Mutating a minibinder against a thioredoxin family protein

The starting design was a helical minibinder of 90 residues, and its target was a thioredoxin family protein from a Deltaproteobacteria bacterium. Every structure and binding effect described here came from computation, so each is a plausible estimate and none is a measurement.

Target sequence: MQSLNNHSFFHTLEAPGASGLVVFTKPGCGACRHVKALLLALAADIPAPLYELNVEESPGVAAELDVFHLPAMFLFRDGALWGELHAEARREALLAAIEAAWRSV

Starting binder: NIEELRRKIIKILVEAFLKELKKKAKNLTTKEIATISIKFLTILQAIAIDNPELRKKIRKLQEVVRESQKLPPEEAVERISEDFEKFINN

This is the structural model for those sequences.
Amino acid sequence: MQSLNNHSFFHTLEAPGASGLVVFTKPGCGACRHVKALLLALAADIPAPLYELNVEESPGVAAELDVFHLPAMFLFRDGALWGELHAEARREALLAAIEAAWRSV
Amino acid sequence: NIEELRRKIIKILVEAFLKELKKKAKNLTTKEIATISIKFLTILQAIAIDNPELRKKIRKLQEVVRESQKLPPEEAVERISEDFEKFINN
């Protein structure tokens, strides 16, 4: 899972044709570690690269996207913010949420 | 200054895009209209990438375009044109 920061986040995810699923995290966040482990286990089934952003290292990015609770997950497709993912931290729930967001109009 | 030049470039690009969209929309589905409009907005995002306020406004336009897929083609073009024109005139 590649780390992004305030210098790379928008250049990576909002470039033409870009895609990514990014998880917002902080050190010491047990729920963040759990979701990261689930996403890594699902990586082959996810149609986009996986990224992480540490909100303590890059608070400006978190503020721009109105991230108030962690972990937060965002899907980018075709260089556009496609949606925030809301799902239980379970394999099937995460995959279903990712597929639904990916297919959304 | 650099921000005034950026706004002029964006205005020219948006006006040209809307002119071409209105011509082509007669032969496009609403999904195709949204696809080309998202591709265009991503190019604008590259121009605006270092300006947080412009990034946010362009993201809002991307959302409008995605939501317009619920509309018939003529209404989708009207909605897109209206919001894009507001963006460049504000």

The binder met the target with its second and third helices and the loop between them. On helix 2, Thr42 lay against target Pro16 and Gly79 and hydrogen-bonded to the Asp78 backbone, while Gln45 hydrogen-bonded to target Glu14. In the loop, Ile49 rested on target Phe10 and His11. On helix 3, Arg55 and Arg59 formed salt bridges with target Glu64, Arg59 also paired with Glu14, and Lys56 lay alongside Glu64. Further on, Gln62, Arg66 and Gln69 ran past target Ala80, Trp82 and Val105. Each mutant was made from the incumbent, the best design up to that point, and compared with it.

R55L probably left the binder holding the target far less tightly. Arg55 in helix 3 had lain against target Phe10 while pairing with Glu64, and with leucine the complex could no longer be placed reliably. Leucine can cover an aromatic ring but offers a carboxylate nothing, so the missing salt bridge was a likely cause.

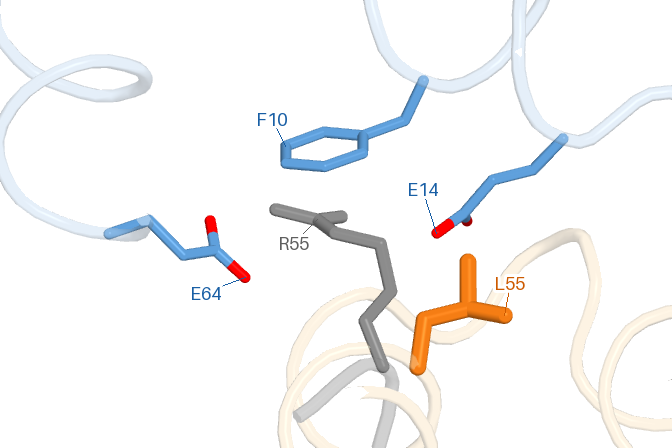
R55L near target Phe10, Glu14 and Glu64, with the old side chain in gray, the new one in orange and target residues in blue. In every panel, a dashed line is a polar contact in that particular model; the text counts only contacts that most of the models share.

After T35L, T42V, P52A and R66K together, the binder was predicted to hold on more tightly than the incumbent. Leu35 in helix 2 reached target Val105, where threonine had made no lasting contact. Val42 gave up the hydrogen bond to target Asp78 but added Ala80 to its contacts with Pro16 and Gly79, and binder Ala46 settled against Pro16. In helix 3, Ala52 only grazed target Glu64, as proline had. Lys66 hydrogen-bonded to the backbone of target Leu81 and Trp82, whereas arginine had bonded to Trp82 and Val105. Added nonpolar contact may have helped, though this mutant could not apportion the credit. It became the incumbent, with all four mutations.

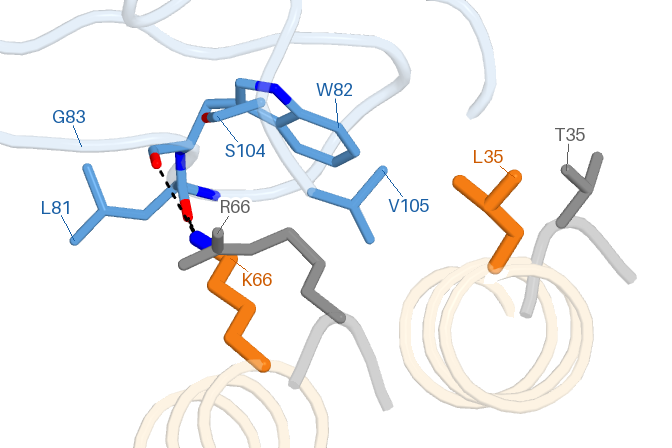
R66K and T35L beside target Leu81, Trp82, Gly83, Ser104 and Val105.

According to the structural model, L35Q decreased binding. Glutamine hardly reached target Val105, which leucine had lain against, and binder Gln69 lost a hydrogen bond to that residue's backbone. A polar amide was presumably a poorer partner for the valine's methyl groups.

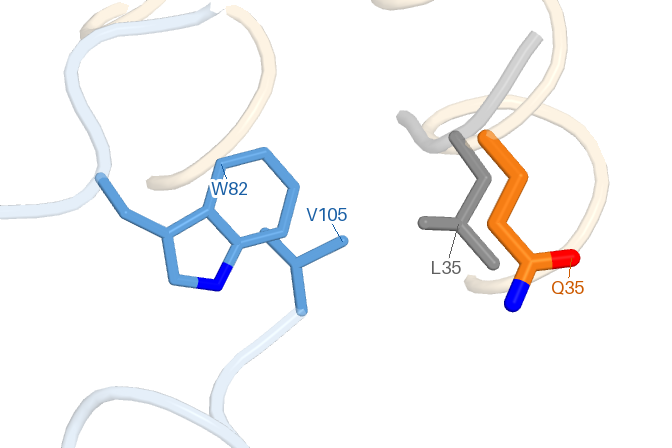
L35Q with target Trp82 and Val105.

The binder with R55N was predicted to underperform the incumbent by a wide margin. No dependable binding arrangement emerged. Asparagine is polar but short and neutral, so polarity alone seemed unable to replace arginine's reach across target Phe10 and its charge at Glu64.

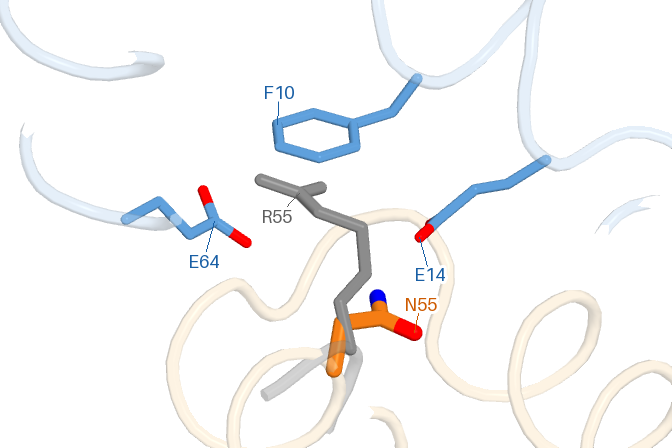
R55N with target Phe10, Glu14 and Glu64.

The computed effect of I49L was to reduce binding. Isoleucine in the loop had touched target Phe10 and His11, but leucine kept neither contact consistently, and binder Ala46 came away from Pro16. Because the two side chains have the same size and similar hydrophobicity, the position of the branch probably mattered.

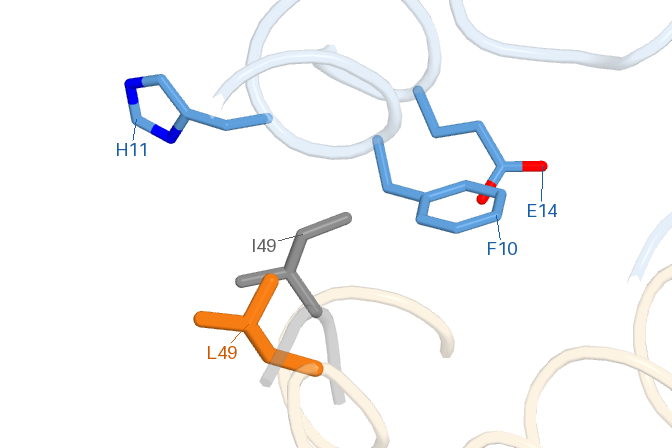
I49L with target Phe10, His11 and Glu14.

Combining V42H, A46S, I49M and R55L probably left the binder much more weakly bound. Its placement on the target became uncertain. The mutations had altered the nonpolar residues facing target Pro16 and Phe10 and removed a salt bridge to Glu64. Since R55L alone had been similarly damaging in the starting design, little could be inferred about the other three.

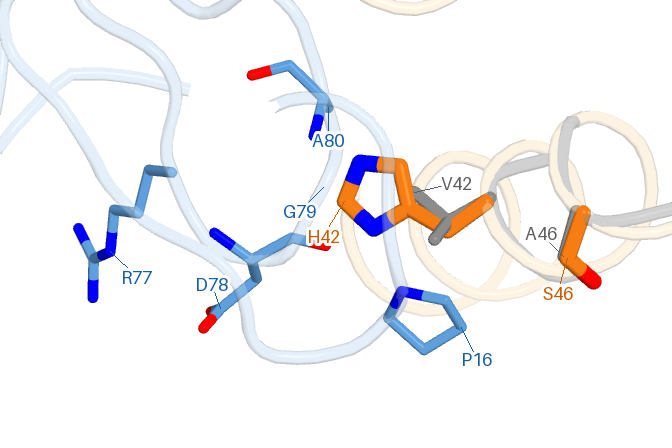
V42H and A46S, laid onto the earlier design's pose, near target Pro16, Arg77, Asp78, Gly79 and Ala80.

After R59N, the binder was expected to hold on far more loosely than the incumbent. Arg59 in helix 3 had bridged target Glu14 and Glu64 while lying against Leu65 and Leu81, and the mutant had no well-defined bound position. Asparagine probably lacked both the length to span this site and the charge to complement its glutamates.

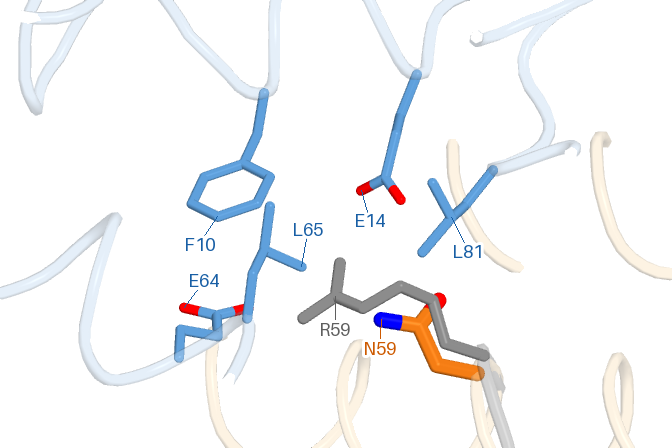
R59N with target Phe10, Glu14, Glu64, Leu65 and Leu81.

In the model, V42T, a return to the starting residue, decreased binding. Threonine regained the hydrogen bond to the target Asp78 backbone and kept Pro16 and Gly79, but lost Ala80. This isolated one of the four mutations adopted earlier and showed that valine contributed. The side chains are nearly the same shape, so this patch apparently favored a methyl over a hydroxyl, even one with a bonding partner.

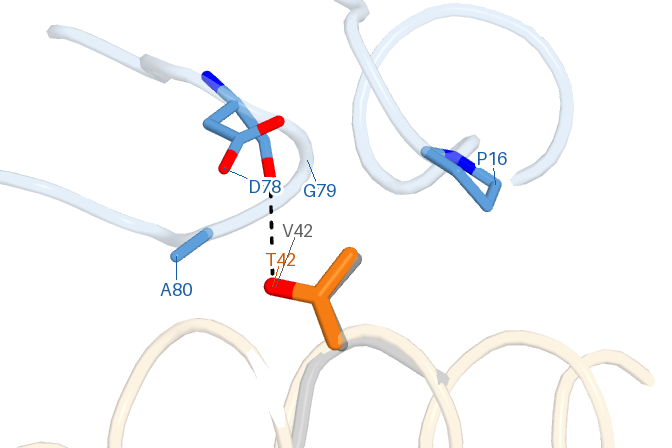
V42T with target Pro16, Asp78, Gly79 and Ala80.

The binder with D50R fell short of the incumbent in the prediction. Asp50 in the loop had hydrogen-bonded to target His11, whereas arginine found no lasting partner. The contact of binder Ala46 with Pro16 and the bond from binder Gln69 to Val105 also disappeared. A short hydrogen-bond acceptor seemed to suit the histidine better than a long, positive donor.

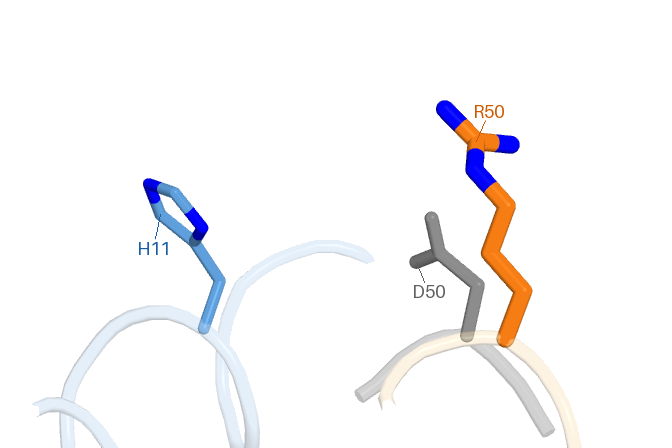
D50R with target His11.

What R59L did to predicted binding was to cut it sharply. The mutant could not be positioned on the target with any certainty. Leucine might have suited target Leu65 and Leu81, but it could not pair with Glu14 or Glu64. Together with the asparagine result, this suggested that the site wanted a long, charged side chain.

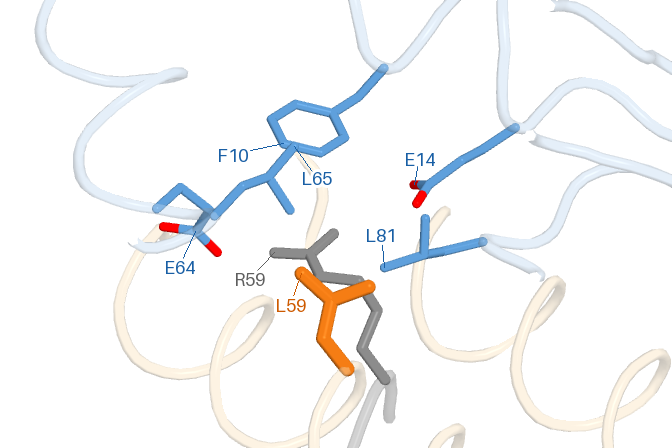
R59L with target Phe10, Glu14, Glu64, Leu65 and Leu81.

K31E probably left the binder bound about as tightly as before. Lysine and glutamate at this helix 2 position both leaned on target Val105, a contact that seemed indifferent to the sign of the charge. The incumbent kept Lys31.

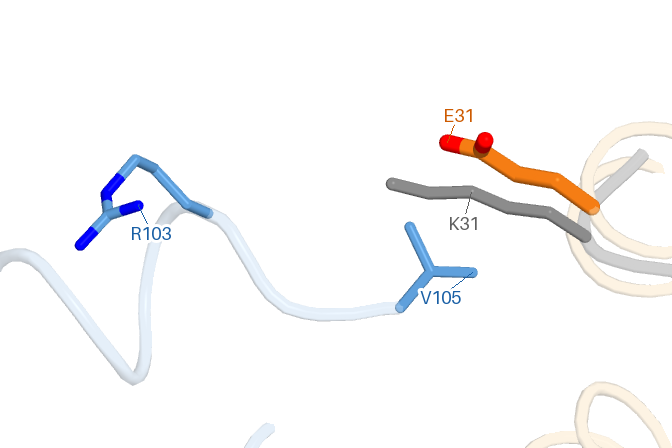
K31E with target Arg103 and Val105.

After R55H, the modelled binder held on much more loosely than the incumbent. No trustworthy complex was obtained. Histidine could in principle stack on target Phe10, but it is shorter than arginine and mostly uncharged at neutral pH, making it an unlikely substitute in the Glu64 salt bridge.

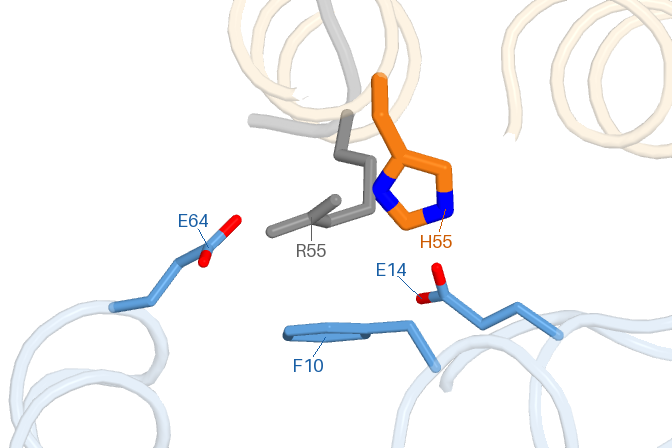
R55H with target Phe10, Glu14 and Glu64.

According to the structural model, A34I increased binding. Alanine in helix 2 had only brushed target Val105, while isoleucine sat against it, and neighboring Leu35 now contacted target Trp82. Binder Gln69 lost its hold on Val105, and Ala46 its contact with Pro16, but the added hydrophobic contact apparently outweighed these losses. The mutant became the incumbent.

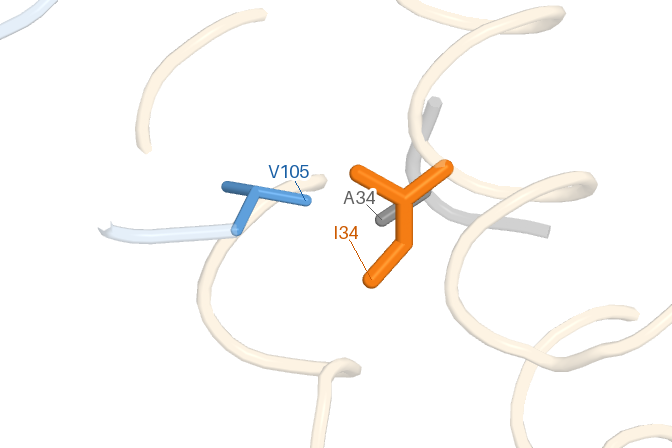
A34I with target Val105.

The binder with I2K roughly matched the incumbent in predicted binding. Position 2 lay in helix 1, away from the interface, and neither side chain engaged the target. The mutation was not kept.

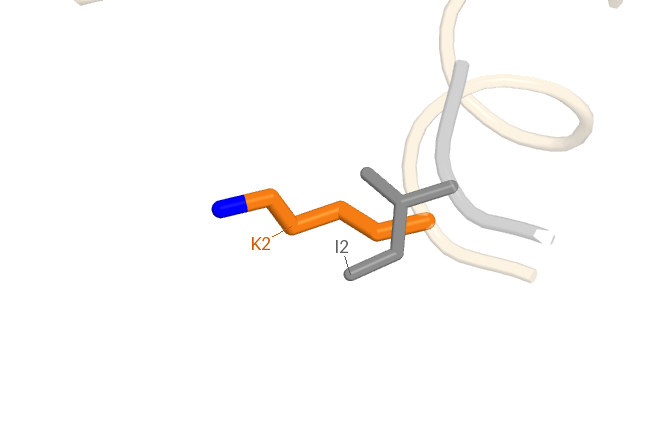
I2K, with no target residue close enough to be drawn.

The computed effect of F84M on binding was essentially nil. Neither phenylalanine nor methionine at this helix 4 position made a lasting target contact, so the exchange of hydrophobic residues had no direct way to affect the interface. Phe84 stayed.

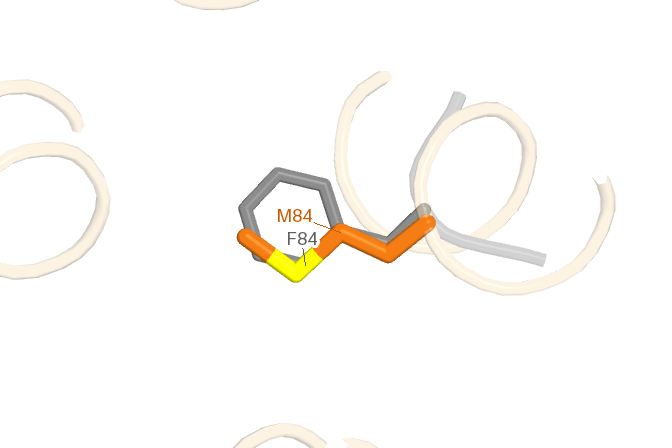
F84M, with no target residue near enough to show.

R55M probably left the binder far less tightly bound. The bound arrangement again became unreliable. Methionine is long and flexible and could imitate arginine's hydrocarbon stem against target Phe10, but it has no charge for Glu64. All four replacements tried here lacked a dependable positive charge, which pointed to the salt bridge as the common loss.

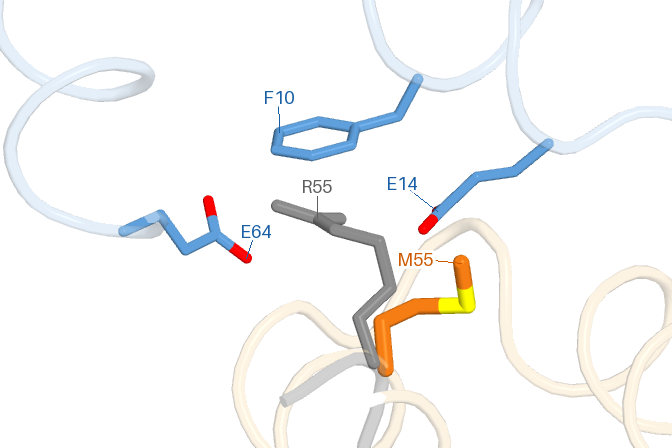
R55M with target Phe10, Glu14 and Glu64.

After Q45K, the binder was predicted to grip the target more tightly than the incumbent. Lysine in helix 2 still lay along target Glu14, but replaced glutamine's hydrogen bond with a salt bridge and also bonded to the Gly79 backbone. Binder Ala46 returned to Pro16, Gln62 traded its Ala80 contact for a hydrogen bond to the Leu81 backbone, and Lys66 lost its bond to Trp82. Extra positive charge beside the glutamate was the likeliest source of the gain, and the mutation was carried forward.

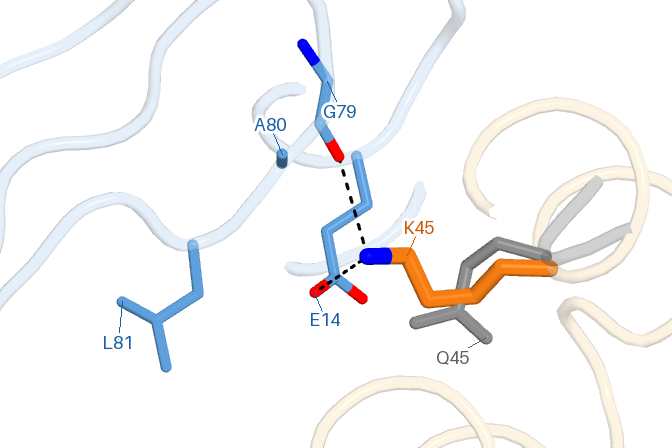
Q45K with target Glu14, Gly79, Ala80 and Leu81.

R55M, repeated in the new incumbent, greatly decreased binding according to the model. Once more no convincing complex formed. The new salt bridge from Lys45 to target Glu14 seemingly could not make up for losing Arg55 at Phe10 and Glu64.

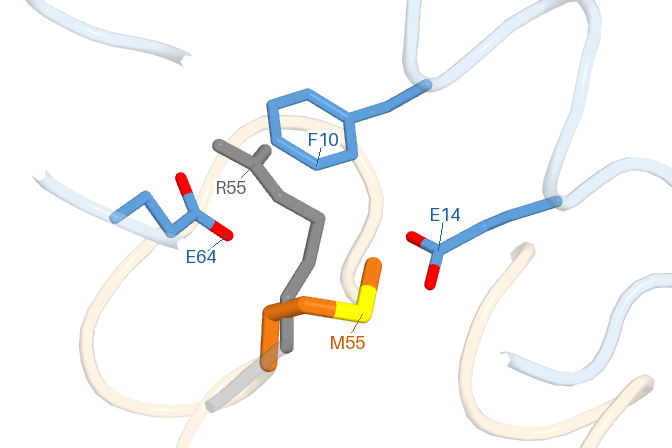
R55M, laid onto the earlier design's pose, with target Phe10, Glu14 and Glu64.

The best design overall carried A34I, T35L, T42V, Q45K, P52A and R66K. It was predicted to bind far better than the start, and its interface was modelled with confidence.

Final binder: NIEELRRKIIKILVEAFLKELKKKAKNLTTKEIILISIKFLVILKAIAIDNAELRKKIRKLQEVVKESQKLPPEEAVERISEDFEKFINN

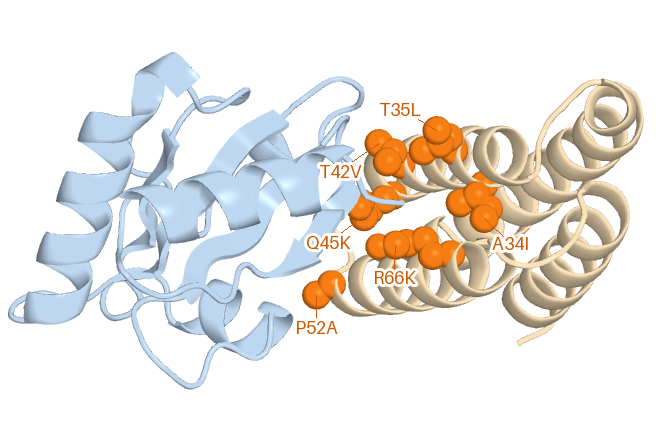
The whole final complex, with the target in pale blue, the binder in pale orange and side chains that differ from the start as orange spheres.

Taken together, the predictions favored long, positive side chains around target Glu14 and Glu64. Binder Arg55 and Arg59 mattered most, each combining ion pairing with contact to hydrophobic target residues, and Lys45 reinforced them at Glu14. Around this charged center, the model preferred nonpolar residues: Val42 against target Pro16, Gly79 and Ala80, Ile49 against Phe10, and Ile34 and Leu35 against Val105 and Trp82, the latter also touched by binder Ile38. Ala52 and Lys66 were never tested alone, and the swaps at binder positions 2, 31 and 84 made little difference. The predictions argued against neutral replacements at 55 or 59, polar residues at 35 or 42, leucine in place of Ile49, and arginine in place of Asp50.